# Side-chain chemistry at a minibinder–thioredoxin interface

A protein surface that mixes hydrocarbon with charge poses a problem for any partner: nonpolar groups must be shielded from water without stranding the ions beside them. The target here, a thioredoxin from Acholeplasmataceae, presents such a surface to a helical minibinder of 77 residues. All structures and binding outcomes below come from computational prediction, and none has been measured experimentally.

Target sequence: MSNEKQIEDIISKNKNLILIFVKGTNCGVCHAVENRINSTFQNLYPTLDIHYLEIDNSPMFRGQHLIFTIPTLLLFYENVEIHRESRIIDFHRLNKMIKRLI

Starting binder: QSLKYLYKYLLRRFFQLLGDMDDDEEEYAERLLEDFKTAYAQGDEPLAIYFAKQAEKYLNFIRRMRRRRRRRKKNNQ

Co-folded model of the target and the binder:
Amino acid sequence: MSNEKQIEDIISKNKNLILIFVKGTNCGVCHAVENRINSTFQNLYPTLDIHYLEIDNSPMFRGQHLIFTIPTLLLFYENVEIHRESRIIDFHRLNKMIKRLI
Amino acid sequence: QSLKYLYKYLLRRFFQLLGDMDDDEEEYAERLLEDFKTAYAQGDEPLAIYFAKQAEKYLNFIRRMRRRRRRRKKNNQ
Repeated sequence: MSNEKQIEDIISKNKNLILIFVKGTNCGVCHAVENRINSTFQNLYPTLDIHYLEIDNSPMFRGQHLIFTIPTLLLFYENVEIHRESRIIDFHRLNKMIKRLI
Repeated sequence: QSLKYLYKYLLRRFFQLLGDMDDDEEEYAERLLEDFKTAYAQGDEPLAIYFAKQAEKYLNFIRRMRRRRRRRKKNNQ
């Protein structure tokens, strides 16, 4: 099962908050944001389900969720997209939203 | 025509739930409804249906959170 198909399955079955981060190989901003997700949210919220997708390897996810740019960060709760941010990621807003739902 | 009714229906639901949303939730719901309206005005029916479905799912999420918050409040008294 490909990674994008595994993530769609996780979204459909997960009853808790999921963070999906869509990135690319030649994207310096993506690397910096990924590092910050790992260094802050993974430690602050150990129950937060965090997954990463490479945009070039995720054509179905890209089309299904209308991903136009990278980085793109999505929050899903109970199979519902409840938030997204693209290119410039507001970690203060994200932290507030995550804290409210965990 | 039917999409016009769907937009009005979703807008009514939005206002019914407005008191149950914080500023960020309200902004996200408004963006979905605006994207629906814009796609409809452009004649892009598949895209309009996509945003309408997302908006409906989101408003249903807000309604579920309202019910859970009410139950949690009772249990914590």

Each mutant is compared with the parent sequence, the best design up to that point. Mutated residues always belong to the binder, and the partners they touch to the target.

## The second helix and the contact with Leu66

The first mutant has alanine in place of Glu34, a second-helix residue with no stable target contact. It should bind less tightly than the parent sequence. Ala34 makes no contact either, but the binder's Lys57 loses its hydrogen bond to the backbone of the target's Asn79, suggesting an indirect effect.

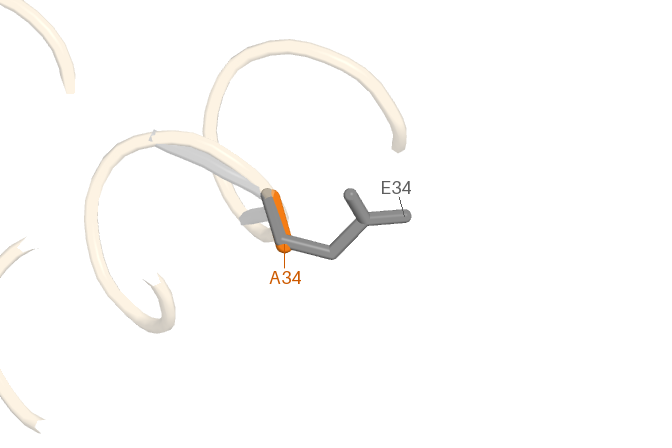
Alanine in place of Glu34, with the old side chain gray and the new one orange; target residues, blue in these close-ups, are too distant to appear here. The close-ups each come from a single predicted structure, whose polar contacts are dashed; the text counts only contacts that most of the models share.

Glutamate in place of Tyr50 alters a third-helix ring that rests on the target's Leu66. With this mutation, the binder's hold is predicted to loosen greatly. No reliable complex emerges, probably because a carboxylate is costly to strip of water against a leucine.

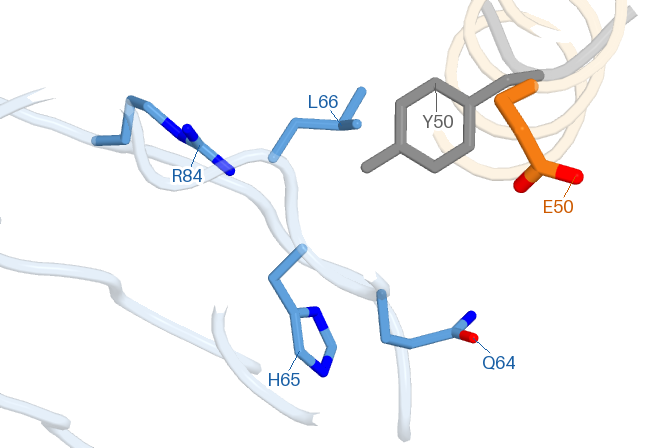
Glutamate in place of Tyr50, beside the target's Gln64, His65, Leu66 and Arg84.

Lysine in place of Glu26 reverses a second-helix charge that has no lasting partner on the target. For predicted binding, the mutation is beneficial, and it enters the parent sequence. Lys26 also lacks a partner, so contacts do not explain the gain, though it may ease repulsion within this acidic stretch of the binder.

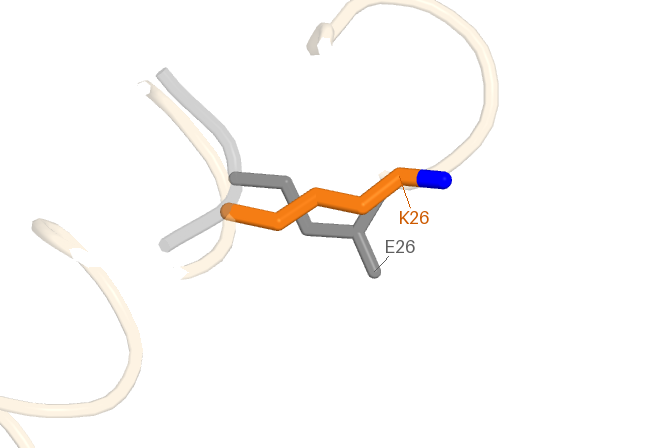
Lysine in place of Glu26, with no target residue near enough to draw.

## The third helix and the target's strand

One mutant combines arginine in place of Tyr50, threonine in place of Gln54, aspartate in place of Tyr58 and phenylalanine in place of Arg68. In the parent sequence, Tyr50 covers Leu66, Gln54 grazes Glu81, Tyr58 lies on Ile82, and Arg68 hydrogen-bonds to Tyr77 and pairs with Glu78. Carrying these mutations, the binder is expected to attach far less firmly. Its placement becomes uncertain, plausibly because charges now face hydrophobic partners, though no single mutation can be blamed.

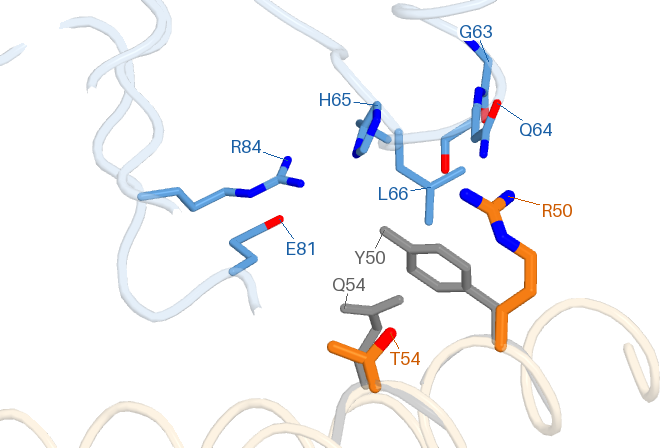
Arginine in place of Tyr50 and threonine in place of Gln54, overlaid on the parent's pose near the target's His65, Leu66 and Glu81.

Another has aspartate in place of Glu27, isoleucine in place of Arg31, tyrosine in place of Phe61 and histidine in place of Arg69. Glu27 and Arg31 only brush Arg93 and Arg84 respectively, Phe61 nestles against Tyr77, Ile82 and Leu101, and Arg69 lies near the like-charged Arg100. This mutant should bind much less tightly. Tyr61 exchanges Leu101 for Val80, and the other new residues make no stable contact. A hydroxyl may be unwelcome in this nonpolar patch, but its effect is not isolated.

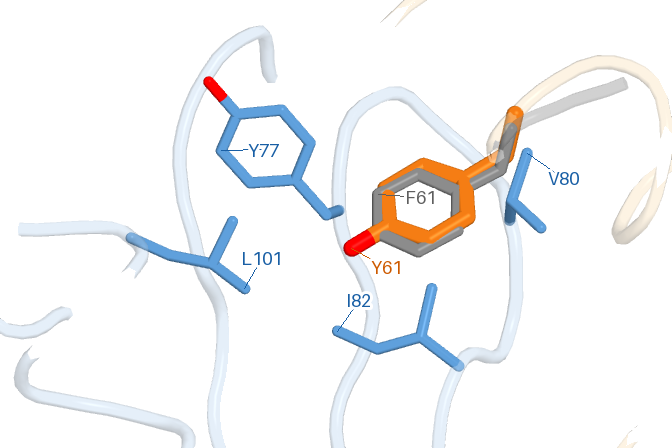
Tyrosine in place of Phe61, among the target's Tyr77, Val80, Ile82 and Leu101.

Isoleucine in place of Tyr58 changes a ring lying on the target's Ile82. With it present, the modelled hold loosens. Ile58 still reaches Ile82, but the binder's Lys57 leaves Val80 and its Met65 leaves Tyr77. The broad ring may help seat the whole helix.

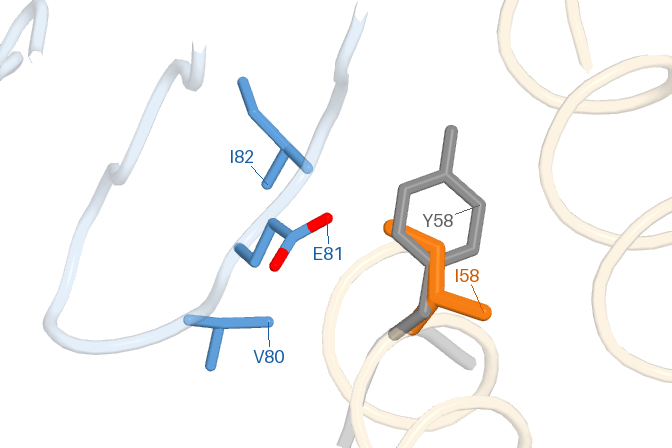
Isoleucine in place of Tyr58, beside the target's Val80, Glu81 and Ile82.

## Around Leu66 and the basic helix

Leucine in place of Glu25 and glycine in place of Glu27 accompany glutamate in place of Tyr50 and methionine in place of Phe51. Glu25 forms a salt bridge with Arg100, Glu27 skims Arg93, and both rings contact Leu66. The combination is strongly detrimental to predicted binding. No dependable binding mode remains; Glu50, already damaging alone, could account for this.

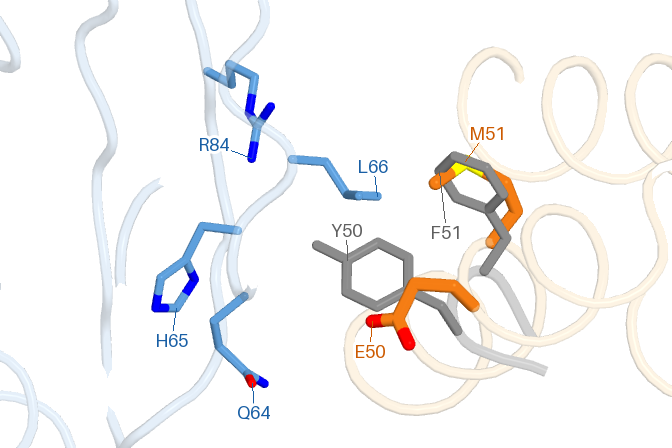
Glutamate in place of Tyr50 and methionine in place of Phe51, near the target's His65 and Leu66.

Phenylalanine in place of Tyr50 removes only the hydroxyl from the ring on Leu66. The binder is expected to attach about as firmly as before, and the parent sequence is retained. Phe50 touches both His65 and Leu66, suggesting that the ring matters and the hydroxyl is dispensable.

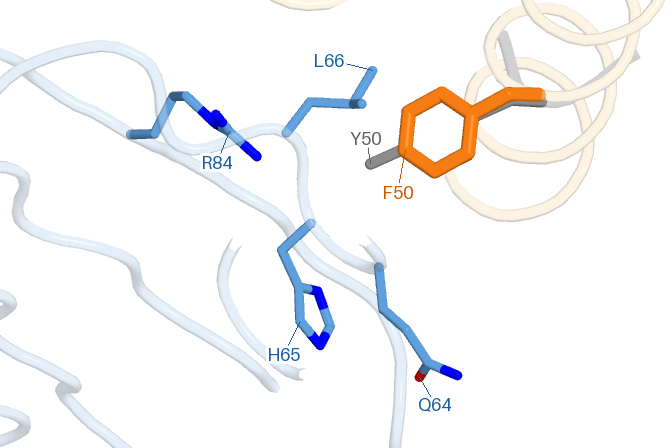
Phenylalanine in place of Tyr50, beside the target's Gln64, His65, Leu66 and Arg84.

Serine in place of Asp24 affects a second-helix residue that lies against Arg93 and Met97 and forms salt bridges with Arg93 and Lys96. The mutant should bind less tightly. Ser24 makes only glancing contact with Arg93, and the loss of charge pairing is the likely cause.

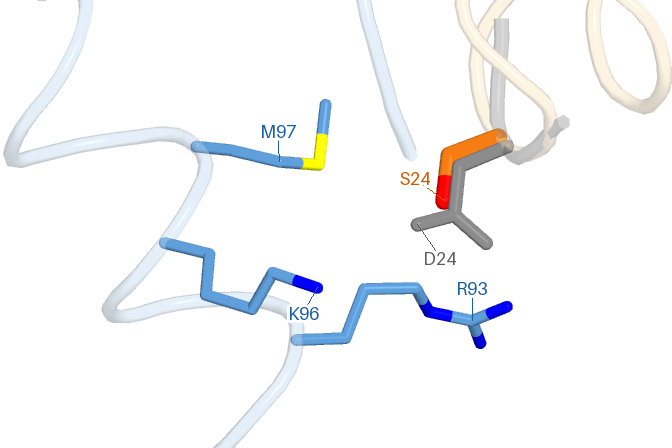
Serine in place of Asp24, facing the target's Arg93, Lys96 and Met97.

## Along the strand and its flanks

Valine in place of Met65 shortens a third-helix side chain that reaches the target's Tyr77. Given this mutation, the predicted hold loosens. Val65 has no stable contact and is presumably too short to span the gap.

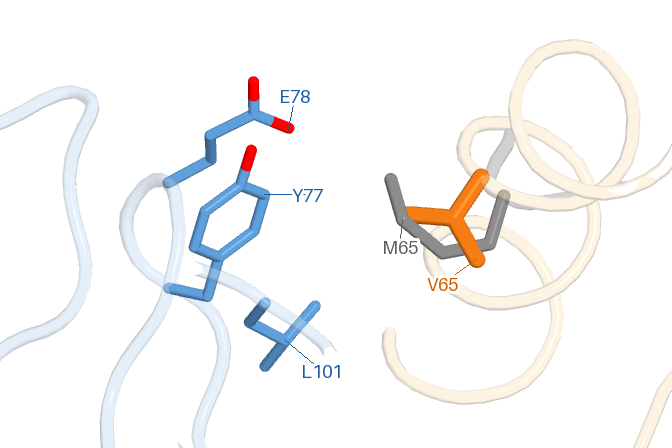
Valine in place of Met65, near the target's Tyr77, Glu78 and Leu101.

The next mutant has tyrosine in place of both Asp22 and Glu25, arginine in place of Tyr28 and glutamine in place of Arg68. Both acids pair with Arg100, and Asp22 also with Lys96. Tyr28 hydrogen-bonds to Glu81 and lies on Ile82 and His83, while Arg68 engages Tyr77 and Glu78. Together the mutations are detrimental to computed binding. The new tyrosines rest against Arg100 and Arg28 pairs with Glu81, but Gln68 has no partner, and the binder's Asp24 abandons Arg93 and Lys96 for Arg100. The new contacts apparently fail to repay those lost.

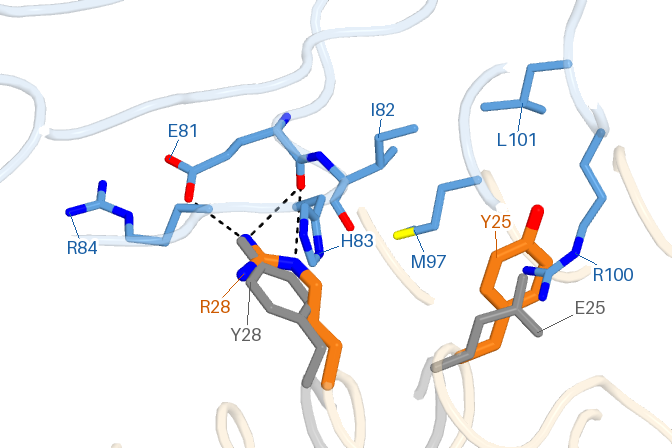
Arginine in place of Tyr28 and tyrosine in place of Glu25, near the target's Glu81, Ile82, His83 and Arg100.

Phenylalanine in place of both Tyr28 and Tyr50 comes with isoleucine in place of Tyr40 and alanine in place of Leu47. Tyr28 makes the strand contacts just described and Tyr50 covers Leu66, which Leu47 merely grazes; Tyr40 has no stable partner. So altered, the binder is predicted to attach more firmly, and this mutant becomes the parent sequence. Phe28 lies across Glu81, Ile82 and His83 without hydrogen bonds, and Phe50 adds His65. Ile40 and Ala47 make no lasting contact, and the binder's Asp24 no longer packs against Arg93. Since Phe50 alone was neutral, the gain probably involves the other mutations.

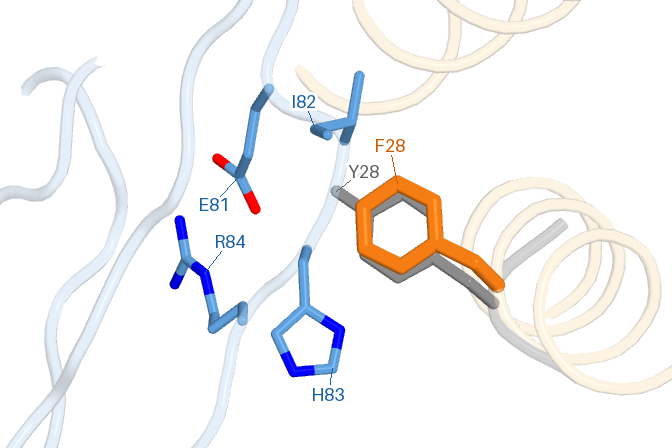
Phenylalanine in place of Tyr28, over the target's Glu81, Ile82, His83 and Arg84.

## The charged borders of the interface

Arginine in place of Asp24 is combined with leucine in place of both Glu27 and Lys57, and serine in place of Phe61. Asp24 now pairs with Arg93, Lys96 and Arg100, and Glu27 with Arg93. Lys57 contacts Asn79 and Val80, while Phe61 sits among Tyr77, Val80, Ile82 and Leu101. This mutant should bind far less tightly. It finds no convincing orientation, perhaps because a cation confronts the basic helix while a hydrophobic anchor disappears.

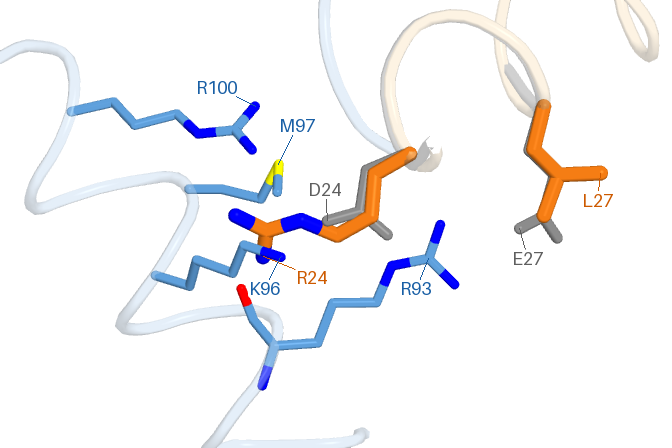
Arginine in place of Asp24 and leucine in place of Glu27, overlaid on the parent's pose near the target's Arg93, Lys96 and Arg100.

Another mutant has asparagine in place of Asp22, Glu27 and Lys57, and glutamine in place of Tyr58. The acids pair with Arg100 and Arg93 respectively, Lys57 meets Asn79 and Val80, and Tyr58 covers Val80 and Ile82. With these amides present, the hold is expected to loosen sharply. The complex is poorly defined, probably because amides supply neither charge pairing nor a broad nonpolar face.

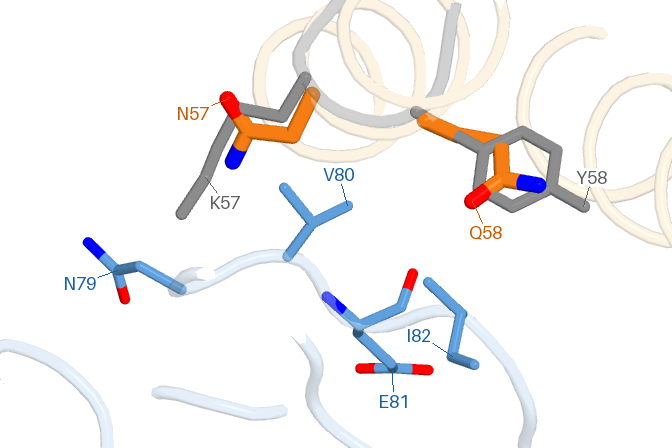
Glutamine in place of Tyr58 and asparagine in place of Lys57, overlaid on the parent's pose near the target's Asn79, Val80 and Ile82.

Glutamine in place of Glu25 and tyrosine in place of Phe51 join arginine in place of Glu30 and alanine in place of Arg71. Glu25 pairs with Arg100 and Phe51 touches Leu66; the others have no stable target contact. The set is beneficial to predicted binding and is carried into the parent sequence. Gln25 lies against Arg100, Tyr51 keeps Leu66, and Arg30 and Ala71 remain without partners. Salt bridges from the binder's positions 25 and 27 disappear, so the contacts offer no clear explanation.

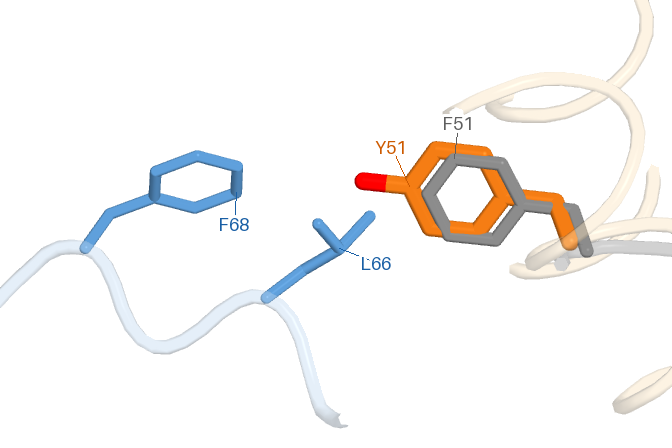
Tyrosine in place of Phe51, beside the target's Leu66 and Phe68.

Arginine in place of Asp24 returns, with valine in place of Phe28 and phenylalanine in place of both Tyr51 and Arg64. Asp24 rests on Arg93, Phe28 on Glu81, Ile82 and His83, and Tyr51 on Leu66, while Arg64 pairs with Glu78. Carrying these mutations, the binder is predicted to attach much less firmly. No placement is trustworthy. Phe51 served in earlier parents, so charge repulsion, the lost ring at 28 or the lost salt bridge seems likelier to be responsible.

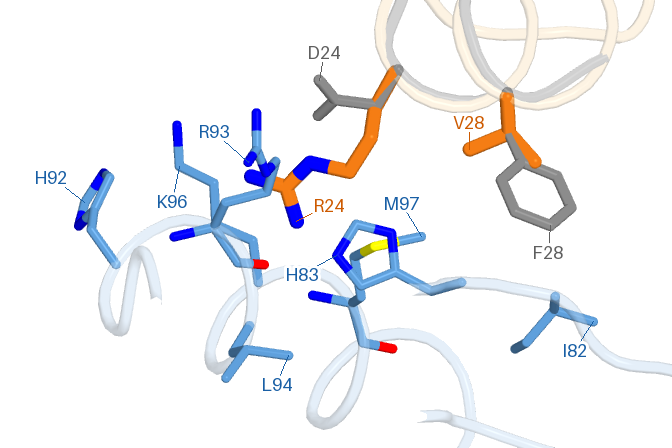
Arginine in place of Asp24 and valine in place of Phe28, overlaid on the parent's pose near the target's Ile82, His83, Arg93 and Lys96.

## The turn at Asn79 and Val80

Glutamate in place of Lys57 reverses a charge that hydrogen-bonds to the backbone of Asn79, on a side chain lying against Val80. The mutant should bind about as well as the parent sequence, which stays unchanged. Glu57 loses the hydrogen bond but keeps Val80, although the binder's Phe61 slips off that valine. The aliphatic stem may matter more than the charge.

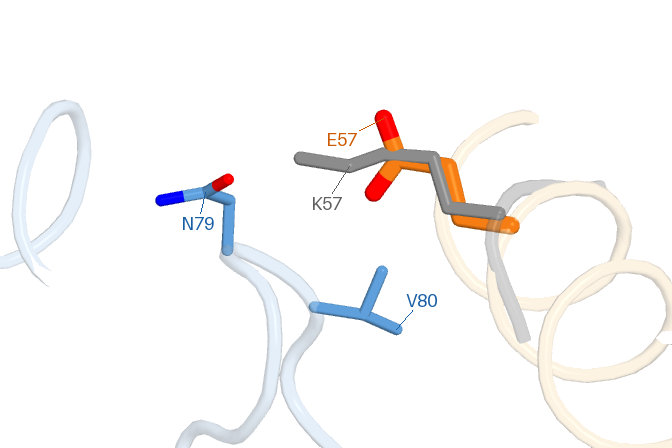
Glutamate in place of Lys57, beside the target's Asn79 and Val80.

Glutamate in place of Lys57 also appears with glycine in place of Lys8, threonine in place of Glu45 and alanine in place of Gln54. Besides the Lys57 contacts, only Gln54 engages the target, hydrogen-bonding to Glu81. With all these present, the computed hold loosens greatly. Ala54 has no partner, and positions 57 and 61 behave as before. Because Glu57 alone was neutral, the lost Glu81 bond is a suspect, as is destabilization of the first helix by glycine.

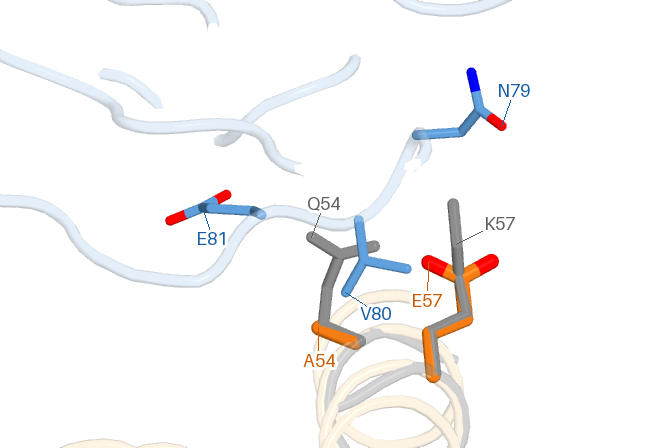
Glutamate in place of Lys57 and alanine in place of Gln54, near the target's Asn79, Val80 and Glu81.

## What the target favors

The best design carries Gln25, Lys26, Phe28, Arg30, Ile40, Ala47, Phe50, Tyr51 and Ala71. It is predicted to bind far better than the starting binder, through a confidently modelled interface.

Final binder: QSLKYLYKYLLRRFFQLLGDMDDDQKEFARRLLEDFKTAIAQGDEPAAIFYAKQAEKYLNFIRRMRRRRRARKKNNQ

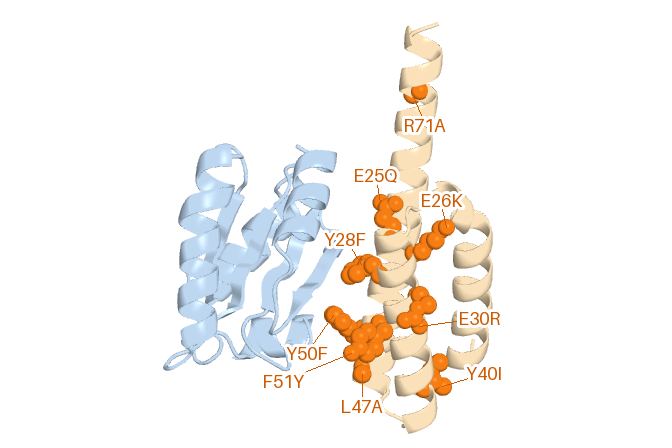
The final complex, with the target pale blue, the binder pale orange and side chains that differ from the start as orange spheres.

The predictions favor aromatic rings over the target's hydrophobic residues: binder positions 28, 58 and 61 around Ile82, and 50 and 51 on Leu66. Hydroxyls appear unnecessary at 28 and 50. Around these rings, they favor aspartate at 22 and 24 facing the basic helix, glutamine at 54 for Glu81, and arginine at 64 and 68 for Glu78. Position 57 accepts lysine or glutamate, 25 accommodates glutamine, and 65 prefers methionine to valine.

Single mutations argue against glutamate at 50, serine at 24, isoleucine at 58 and alanine at 34, despite that position's lack of contact. Less directly, combined mutants warn against arginine at 24 and against trading the central rings for small or polar side chains.